# Nanobody mutations against a Gordonia bronchialis MFS transporter

The target is an MFS transporter from Gordonia bronchialis, possibly a single domain of it.

Target sequence: MIFEPEPDDGPVEVSATYRVAEERHDEFLDAMAAVARSRRRTGARNWRLYRSGDEPDRFVEQFIVSSWSEYRRQHRDRWTSYDHDNVARVLAMTGSGEPDEEHLFTTDVR

Starting nanobody, numbered sequentially along its chain: QVQLQQSGGGLVQAGGSLRLSCAASGRTSTIFTMGWFRQAPGKEREFVGGINLVTGRITYADSVRGRFTISRDDAKATVYLQMNSLKPEDTAVYYCATSGLPFISPRESYWDIWGQGTQVTVSS

In silico complex, binder last:
């Protein structure tokens, strides 16, 4: 069964994976700077972009949003066509045309 | 704000075809993806398929792959669901939905705005 988040669940760690061919890495990093600005403007904190040491064409952006509803509200209400265009530019450099996203919620350790 | 207006649907014999429409109006620039779900009586709403309006990617649930086709009319901000080779088990209320997320999710909690629903009934 998939865990279904409640609106107040959070903080949410968002992880988005992109696979980009080597000849496009510089262009991808430039485009990703614009995406980072969009994410920070709309409430993300601790934004980082990682490159996998094991799969050099794999990049992962990670950031934190205060709650599930806040993450959804930012995409639903606060992103503009400019923000969507920034993401579309990044996705055009990937094979799948979509990011592979995970949404992680803190859990208690015993 | 975004509003969704659905049309199409109705009664059809098994093996027949129907085309559903979902027209978006309002602040449609906030829409990244559109999708179709269905709900049969007594069952949970289930994913049918979706389209990424920005990248053009289309995804289908296994139960309808090869029989249903999603298309769009960019000029009219409208998405279509062409349903062919219909079976009695396709009988359901069909809903369209939109999301600002840049990926198509089969999980209904990832969708923001929902259409009013359209009944599709397939008789044997």
């Amino acid at each position: 069964m998939i865990f279904e988040p409640e609106p107040d669940d959070g903080p949410v760690e968002v992880s988005a994976t992109y696979r980009v061919a080597e000849e496009r890495h510089d262009e991808f990093l430039d485009a990703m700077a614009a995406v980072a600005r969009s994410r920070r403007r709309t409430g993300a904190r601790n934004w980082r972009l990682y490159r996998s040491g094991d799969e050099p064409d794999r990049f992962v952006e990670q950031f934190i949003v205060s709650s599930w509803s806040e993450y959804r509200r930012q995409h639903r209400d606060r992103w503009t066509s400019y923000d969507h265009d920034n993401v579309a530019r990044v996705l055009a450099m990937t094979g799948s045309g979509e990011p592979d996203e995970e949404h992680l919620f803190t859990t208690d350790v015993r | 704000q975004v509003q969704l207006q659905q049309s199409g649907g109705g009664l059809v014999q098994a093996g027949g075809s129907l085309r559903l429409s979902c027209a978006a109006s309002g602040r449609t620039s906030t829409i990244f993806t559109m999708g179709w779900f269905r709900q049969a009586p007594g069952k949970e709403r289930e994913f049918v398929g979706g389209i990424n309006l920005v990248t053009g990617r289309i995804t289908y649930a296994d139960s309808v792959r090869g029989r249903f086709t999603i298309s769009r009319d960019d000029a009219k901000a409208t998405v279509y669901l062409q349903m062919n080779s219909l079976k009695p088990e396709d009988t359901a209320v069909y809903y369209c939905a939109t999301s600002g997320l840049p990926f198509i999710s089969p999980r209904e909690s990832y969708w923001d705005i929902w259409g009013q629903g359209t009944q599709v009934t397939v008789s044997s």

All structures here are modeled rather than measured, so read every effect on binding as a prediction.

## L101Q

What does a polar amide do in place of this CDR3 leucine? Predicted binding is about unchanged, and the starting design remains the baseline. Leu101 rests against target Tyr71, Arg72 and His75. Glutamine gives up Arg72 but hydrogen-bonds to His75, while the nanobody shifts and trades contacts elsewhere.

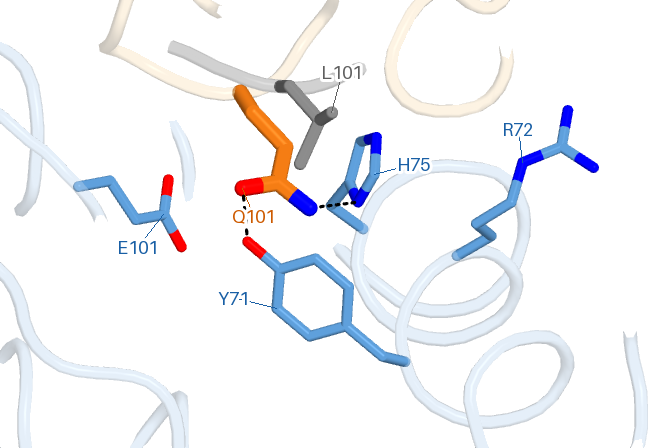
L101Q beside Tyr71, Arg72 and His75, with the old side chain gray, the new one orange and target residues blue. Dashes in these pictures mark polar contacts in a single prediction; the text follows the consensus of the predictions, so the two can differ.

## R27Y + F32I + L101I + R107Y

How do two mutations each in CDR1 and CDR3 fare? They bring a predicted loss. Ile32 only grazes the target helix where Phe32 packs against His84 and Val87. Tyr107 lies along target Ile2, Phe3 and Glu4 but cannot form arginine's salt bridge to Glu4. Ile101 loses target Arg72, Tyr27 has no stable contact, and the pose shifts, so no single cause stands out.

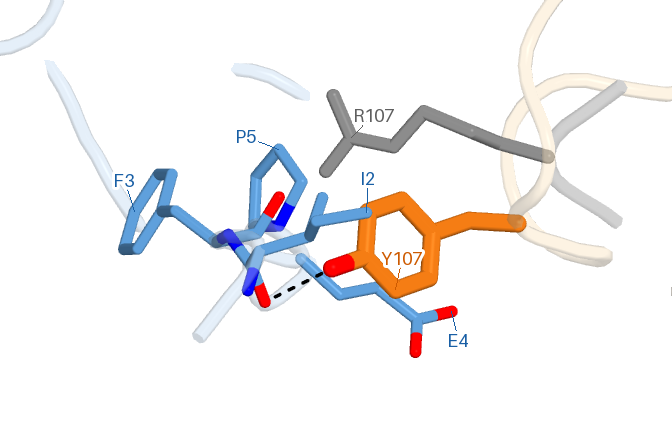
R107Y beside target Ile2, Phe3, Glu4 and Pro5.

## Y110L

What follows from exchanging a CDR3 tyrosine for leucine? The candidate is more likely to bind, by the model, and becomes the baseline. Tyr110 packs against target Trp68 and His103 and hydrogen-bonds to the latter. Leucine leaves His103 and settles against Trp68 and Tyr71. A compact nonpolar side chain probably fits these helical aromatics well enough to outweigh the lost bonding.

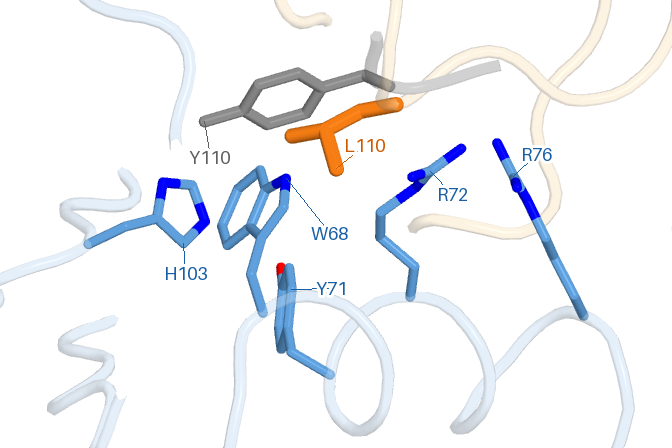
Y110L with target Trp68, Tyr71 and His103.

## F103N

How does a small amide compare with this CDR3 ring? Predicted binding stays level, and the baseline stands. Phe103 lies on target strand residues Glu101 and His103. Asparagine keeps Glu101 and hydrogen-bonds to the target's Pro99 backbone, which may compensate for the missing ring.

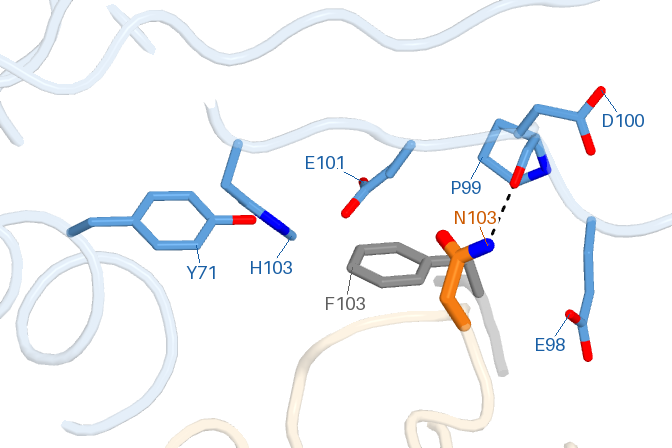
F103N near target Pro99, Glu101 and His103.

## F32N + N52M + R57K + P102G

What happens when all three CDRs change? The model predicts a large loss. Phe32 covers target His84, Val87, Ala88 and Leu91, and Pro102 also meets Val87 and Leu91; their replacements hardly reach this helix. Lys57 keeps one of arginine's three hydrogen-bond partners, the target's Gly97 backbone. Met52 adds packing on target Leu91 and Pro99, apparently too little to compensate.

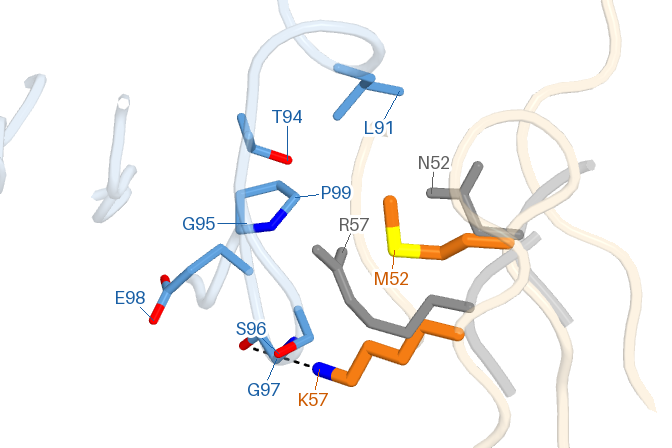
R57K and N52M beside target Leu91 and the Gly95 to Pro99 loop.

## P102R

What does arginine do at this CDR3 proline? It makes the candidate less likely to bind, by the model. Arg102 forms salt bridges with target Glu61 and Glu101 and a hydrogen bond to Tyr18. However, it gives up proline's contact with target Val87 and approaches the positive Arg39. Repulsion and a less rigid loop may outweigh the new bonds.

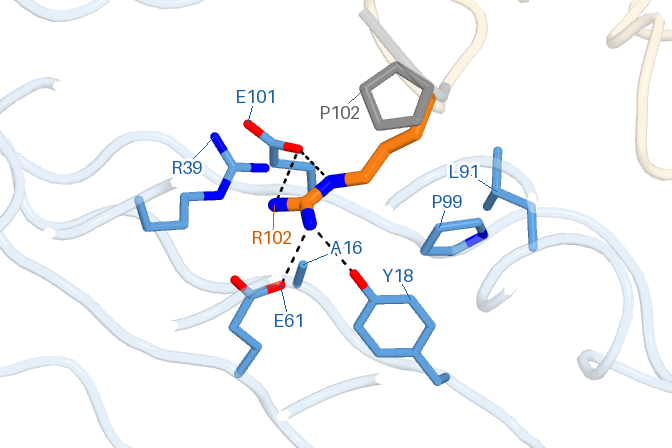
P102R among target Tyr18, Arg39, Glu61 and Glu101.

## I31M + V54A

What about a longer residue in CDR1 and a shorter one in CDR2? The prediction barely moves, so neither is kept. Met31 merely brushes target His84, where isoleucine has no stable contact. Ala54 loses most of valine's packing on target Ala88 and Leu91, perhaps offset by a new hydrogen bond from nanobody Thr55 to the target's Gly97 backbone.

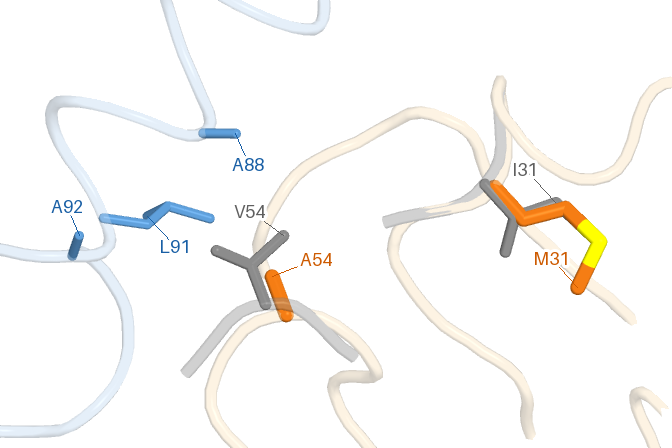
V54A and I31M, with target Ala88 and Leu91.

## S109R

How does a long, positive side chain serve in place of this CDR3 serine? This single mutation causes a large predicted loss. Ser109 hydrogen-bonds to target Glu4 and, through its backbone, to Arg72 and Arg76. Arginine loses all these bonds and lies against target Pro5 and Trp68 instead. The site seems to need a small residue that holds the loop close.

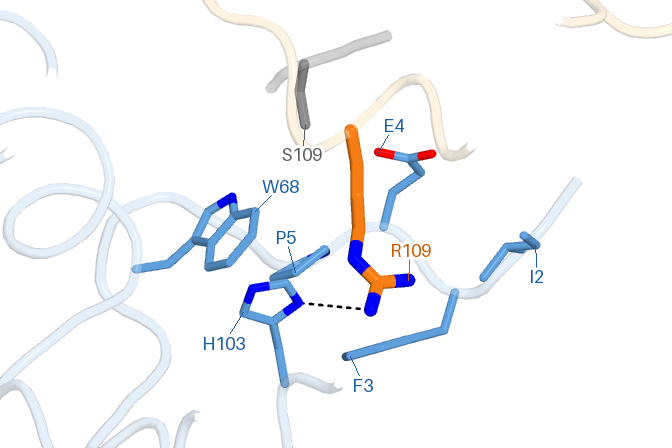
S109R beside target Glu4, Pro5 and Trp68.

## F32L + L101Y + R107P + S109M

What comes of one CDR1 mutation and three in CDR3? The candidate is far less likely to bind, by the model. No reliable pose emerges, so its contacts cannot be read. The mutations remove the nanobody's Phe32 ring and both side chains that bond to target Glu4, any of which could matter.

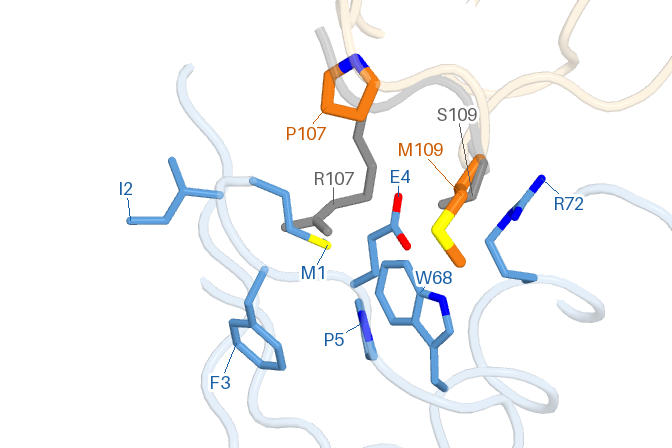
S109M and R107P, with target Ile2, Glu4 and Trp68.

## T30L + L101D

What if CDR1 acquires a leucine while CDR3 trades one for aspartate? The pair delivers a predicted gain and joins the baseline. Thr30 only skims target His84, whereas Leu30 packs against it and Ser81. Asp101 keeps leucine's contact with target His75 and adds a hydrogen bond to Tyr71, despite the like-charged target Glu101 nearby. Either mutation could be responsible.

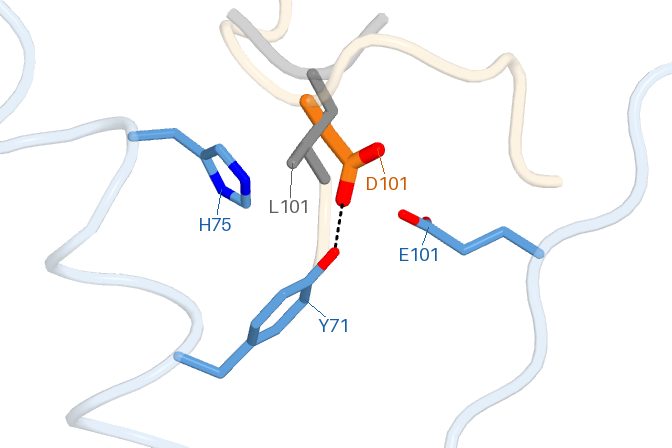
L101D with target Tyr71, His75 and Glu101.

## F103V + S109D + L110G + W111R

How does CDR3 respond to these four substitutions? A large predicted loss follows. Val103 retains almost none of phenylalanine's packing on target Ala16, Tyr18, Pro99 and Glu101. Asp109 loses the bond to target Glu4, Gly110 has no side chain to lay on Trp68 and Tyr71, and Arg111 finds no stable partner. The pose shifts, probably because several anchors go at once.

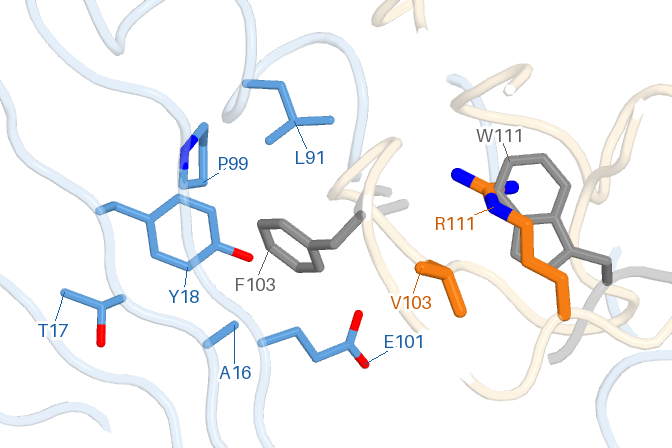
F103V and W111R, with target Ala16, Tyr18, Pro99 and Glu101.

## L30P + F32E

What do proline and glutamate bring to CDR1? By the model, binding becomes much less likely. Pro30 loses leucine's packing on target Ser81 and His84. Glu32 keeps only His84 from a patch that includes Trp79, Val87, Ala88 and Leu91, a nonpolar surface that presumably suits a charge poorly. Nanobody Ser29 and Ile31 also lose their backbone bonds to target His84.

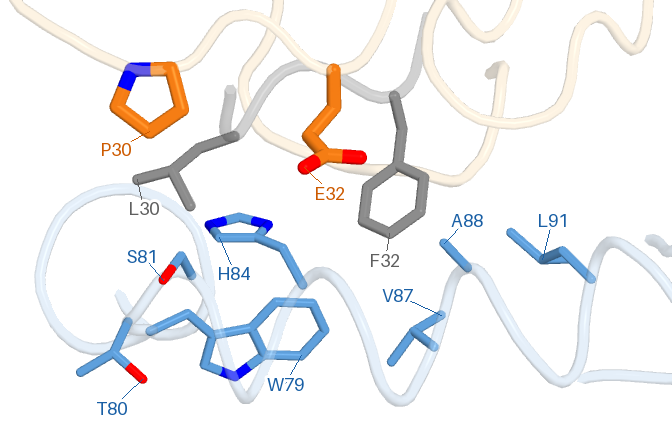
F32E and L30P along target Trp79, His84, Val87 and Leu91.

## G100N + R107F + E108R + W111Y

Where do these four CDR3 mutations leave the design? They yield a predicted gain, and all enter the baseline. Phe107 surrenders arginine's salt bridge to target Glu4 but spreads over Ile2 through Pro5, Trp68 and His103. Arg108 adds a backbone hydrogen bond to target Glu4, and Asn100 bonds to the target's His75 backbone; their predecessors contribute little contact. Tyr111 stays peripheral, like tryptophan. Broader packing plausibly helps, though the credit cannot be divided.

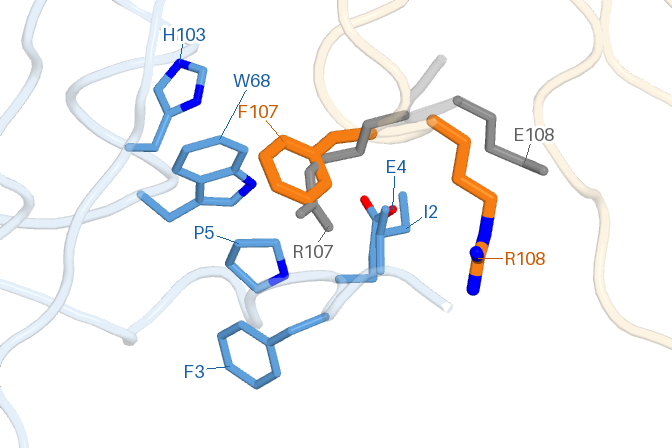
R107F and E108R beside target Ile2 to Pro5, Trp68 and His103.

## P102G + F103Y

What is the effect of changing these CDR3 neighbors together? The predicted loss is large. Gly102 gives up proline's packing on target Trp79 and Val87 and probably loosens the loop. Tyr103 hydrogen-bonds to target Arg39 but loses phenylalanine's contacts with Tyr18 and Leu91.

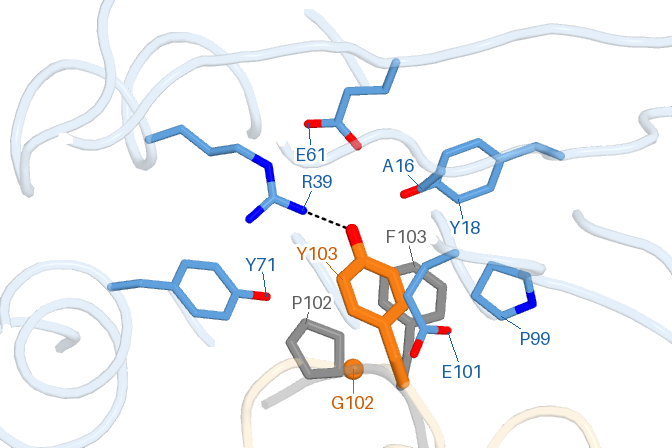
F103Y and P102G near target Tyr18, Arg39 and Pro99.

## F107R + L110Y

How do two original CDR3 residues perform in this setting? The candidate is less likely to bind, by the model. Arg107 keeps much of phenylalanine's packing and hydrogen-bonds to target His103 and the Phe3 backbone. Tyr110 trades leucine's contacts with target Trp68, Tyr71 and Arg72 for His103 alone, consistent with the earlier preference for leucine.

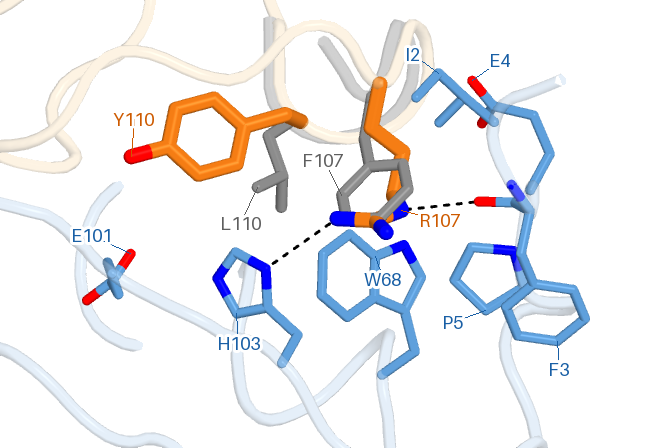
F107R and L110Y with target Phe3, Trp68 and His103.

## T55R + S109D + L110I + D112G

What results from one CDR2 mutation and three toward the end of CDR3? The model gives a large predicted loss. Asp109 forms a salt bridge with target Arg72 but sits near the negative Glu4, to which serine bonds. Gly112 removes aspartate's own bridge to Arg72. Ile110 keeps leucine's partners and Arg55 adds a bond to the target's Gly95 backbone, so the rearranged charges at nanobody positions 109 and 112 are likelier causes.

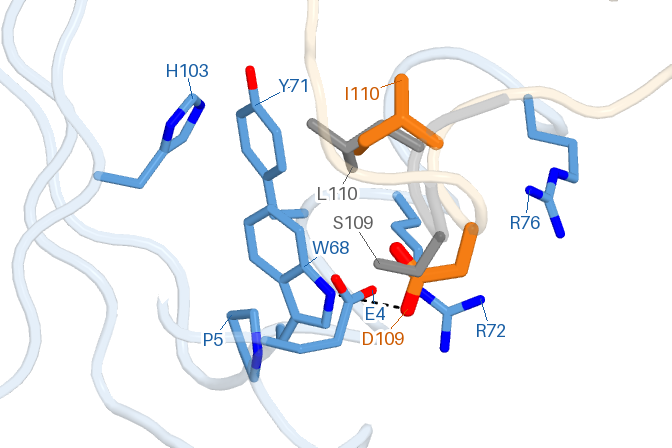
S109D and L110I among target Glu4, Trp68, Tyr71 and Arg72.

## L30V + F32L + F103Y + R108E

What do two smaller CDR1 residues, an added hydroxyl and a charge reversal do? Together they make binding far less likely, by the model. Leu32 loses nearly all of phenylalanine's helix packing, and Val30 moves from target Thr80 and Ser81 to His84. Glu108 keeps the backbone bond to target Glu4 but not the packing. Tyr103 hydrogen-bonds to target Tyr18, Arg39 and Glu61, apparently without repaying those losses.

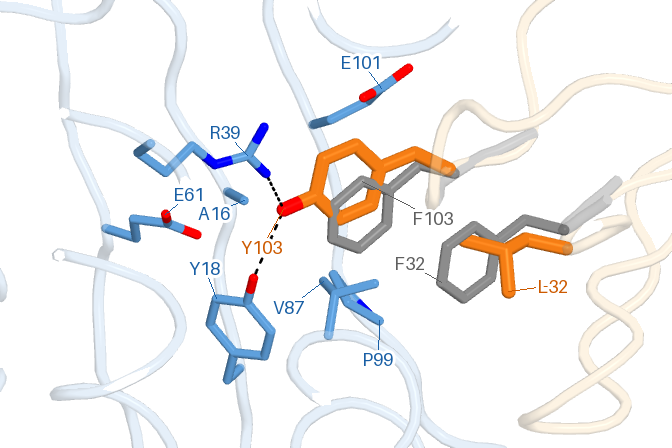
F103Y and F32L, with target Tyr18, Arg39, Glu61 and Val87.

## P102M + D112W

How do two bulkier CDR3 side chains fare? They produce a large predicted loss. Met102 keeps proline's contact with target Val87 and exchanges Trp79 for Tyr18 and Leu91, while nanobody Phe32 loses Trp79 and Leu91. Trp112 lies against target Arg72, His75 and Arg76 but cannot form aspartate's salt bridge. Extra bulk seems a poor substitute for loop shape and charge pairing.

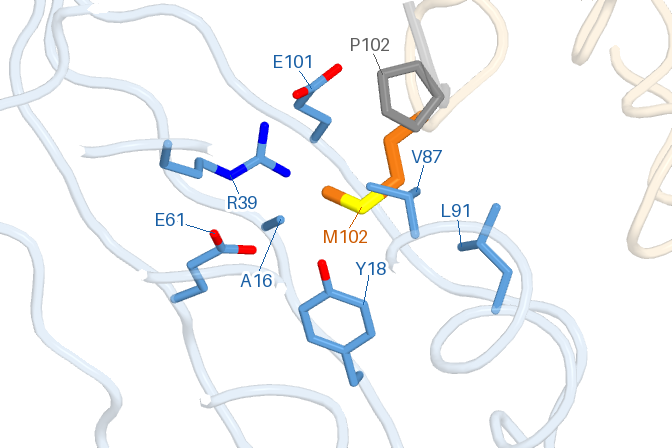
P102M near target Tyr18, Val87 and Leu91.

## The final design and what this target asks for

The best design carries T30L + G100N + L101D + R107F + E108R + Y110L + W111Y. It is far more likely to bind than the starting nanobody, by the model, and its interface is predicted with confidence.

Final sequence: QVQLQQSGGGLVQAGGSLRLSCAASGRTSLIFTMGWFRQAPGKEREFVGGINLVTGRITYADSVRGRFTISRDDAKATVYLQMNSLKPEDTAVYYCATSNDPFISPFRSLYDIWGQGTQVTVSS

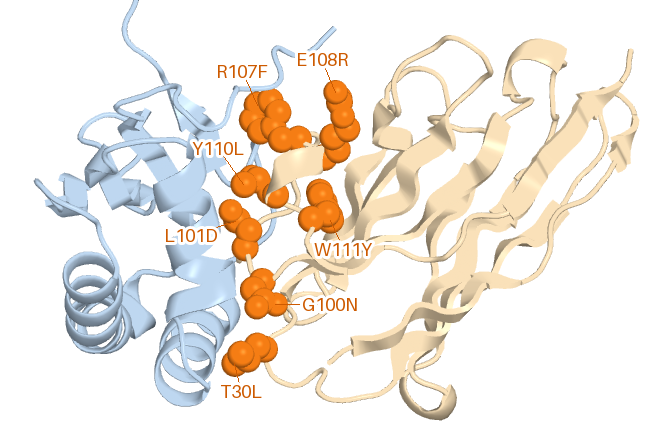
The final complex, with the target pale blue, the nanobody pale orange and side chains that differ from the start as orange spheres.

The predictions favor nonpolar cover on two target helices. Nanobody Phe32 and Pro102 cover the surface around target Trp79 and Val87, with Leu30 alongside, while Leu110 fits against target Trp68 and Tyr71. Every candidate replacing Phe32 or Pro102 shows a predicted loss, although only P102R is tested alone. Nanobody Phe107 spans the target's N-terminal loop, and Phe103 lies on its strands, where asparagine is also tolerated in an earlier baseline.

The favored polar contacts are a small hydrogen-bonding Ser109 facing target Glu4, an acidic Asp112 paired with target Arg72, and Asn100 and Asp101 bonding to target His75 and Tyr71. Most of this support comes from combined mutations. The predictions argue against arginine at nanobody position 102 or 109, tyrosine at 110, and trading established packing for extra hydrogen bonds around target Arg39.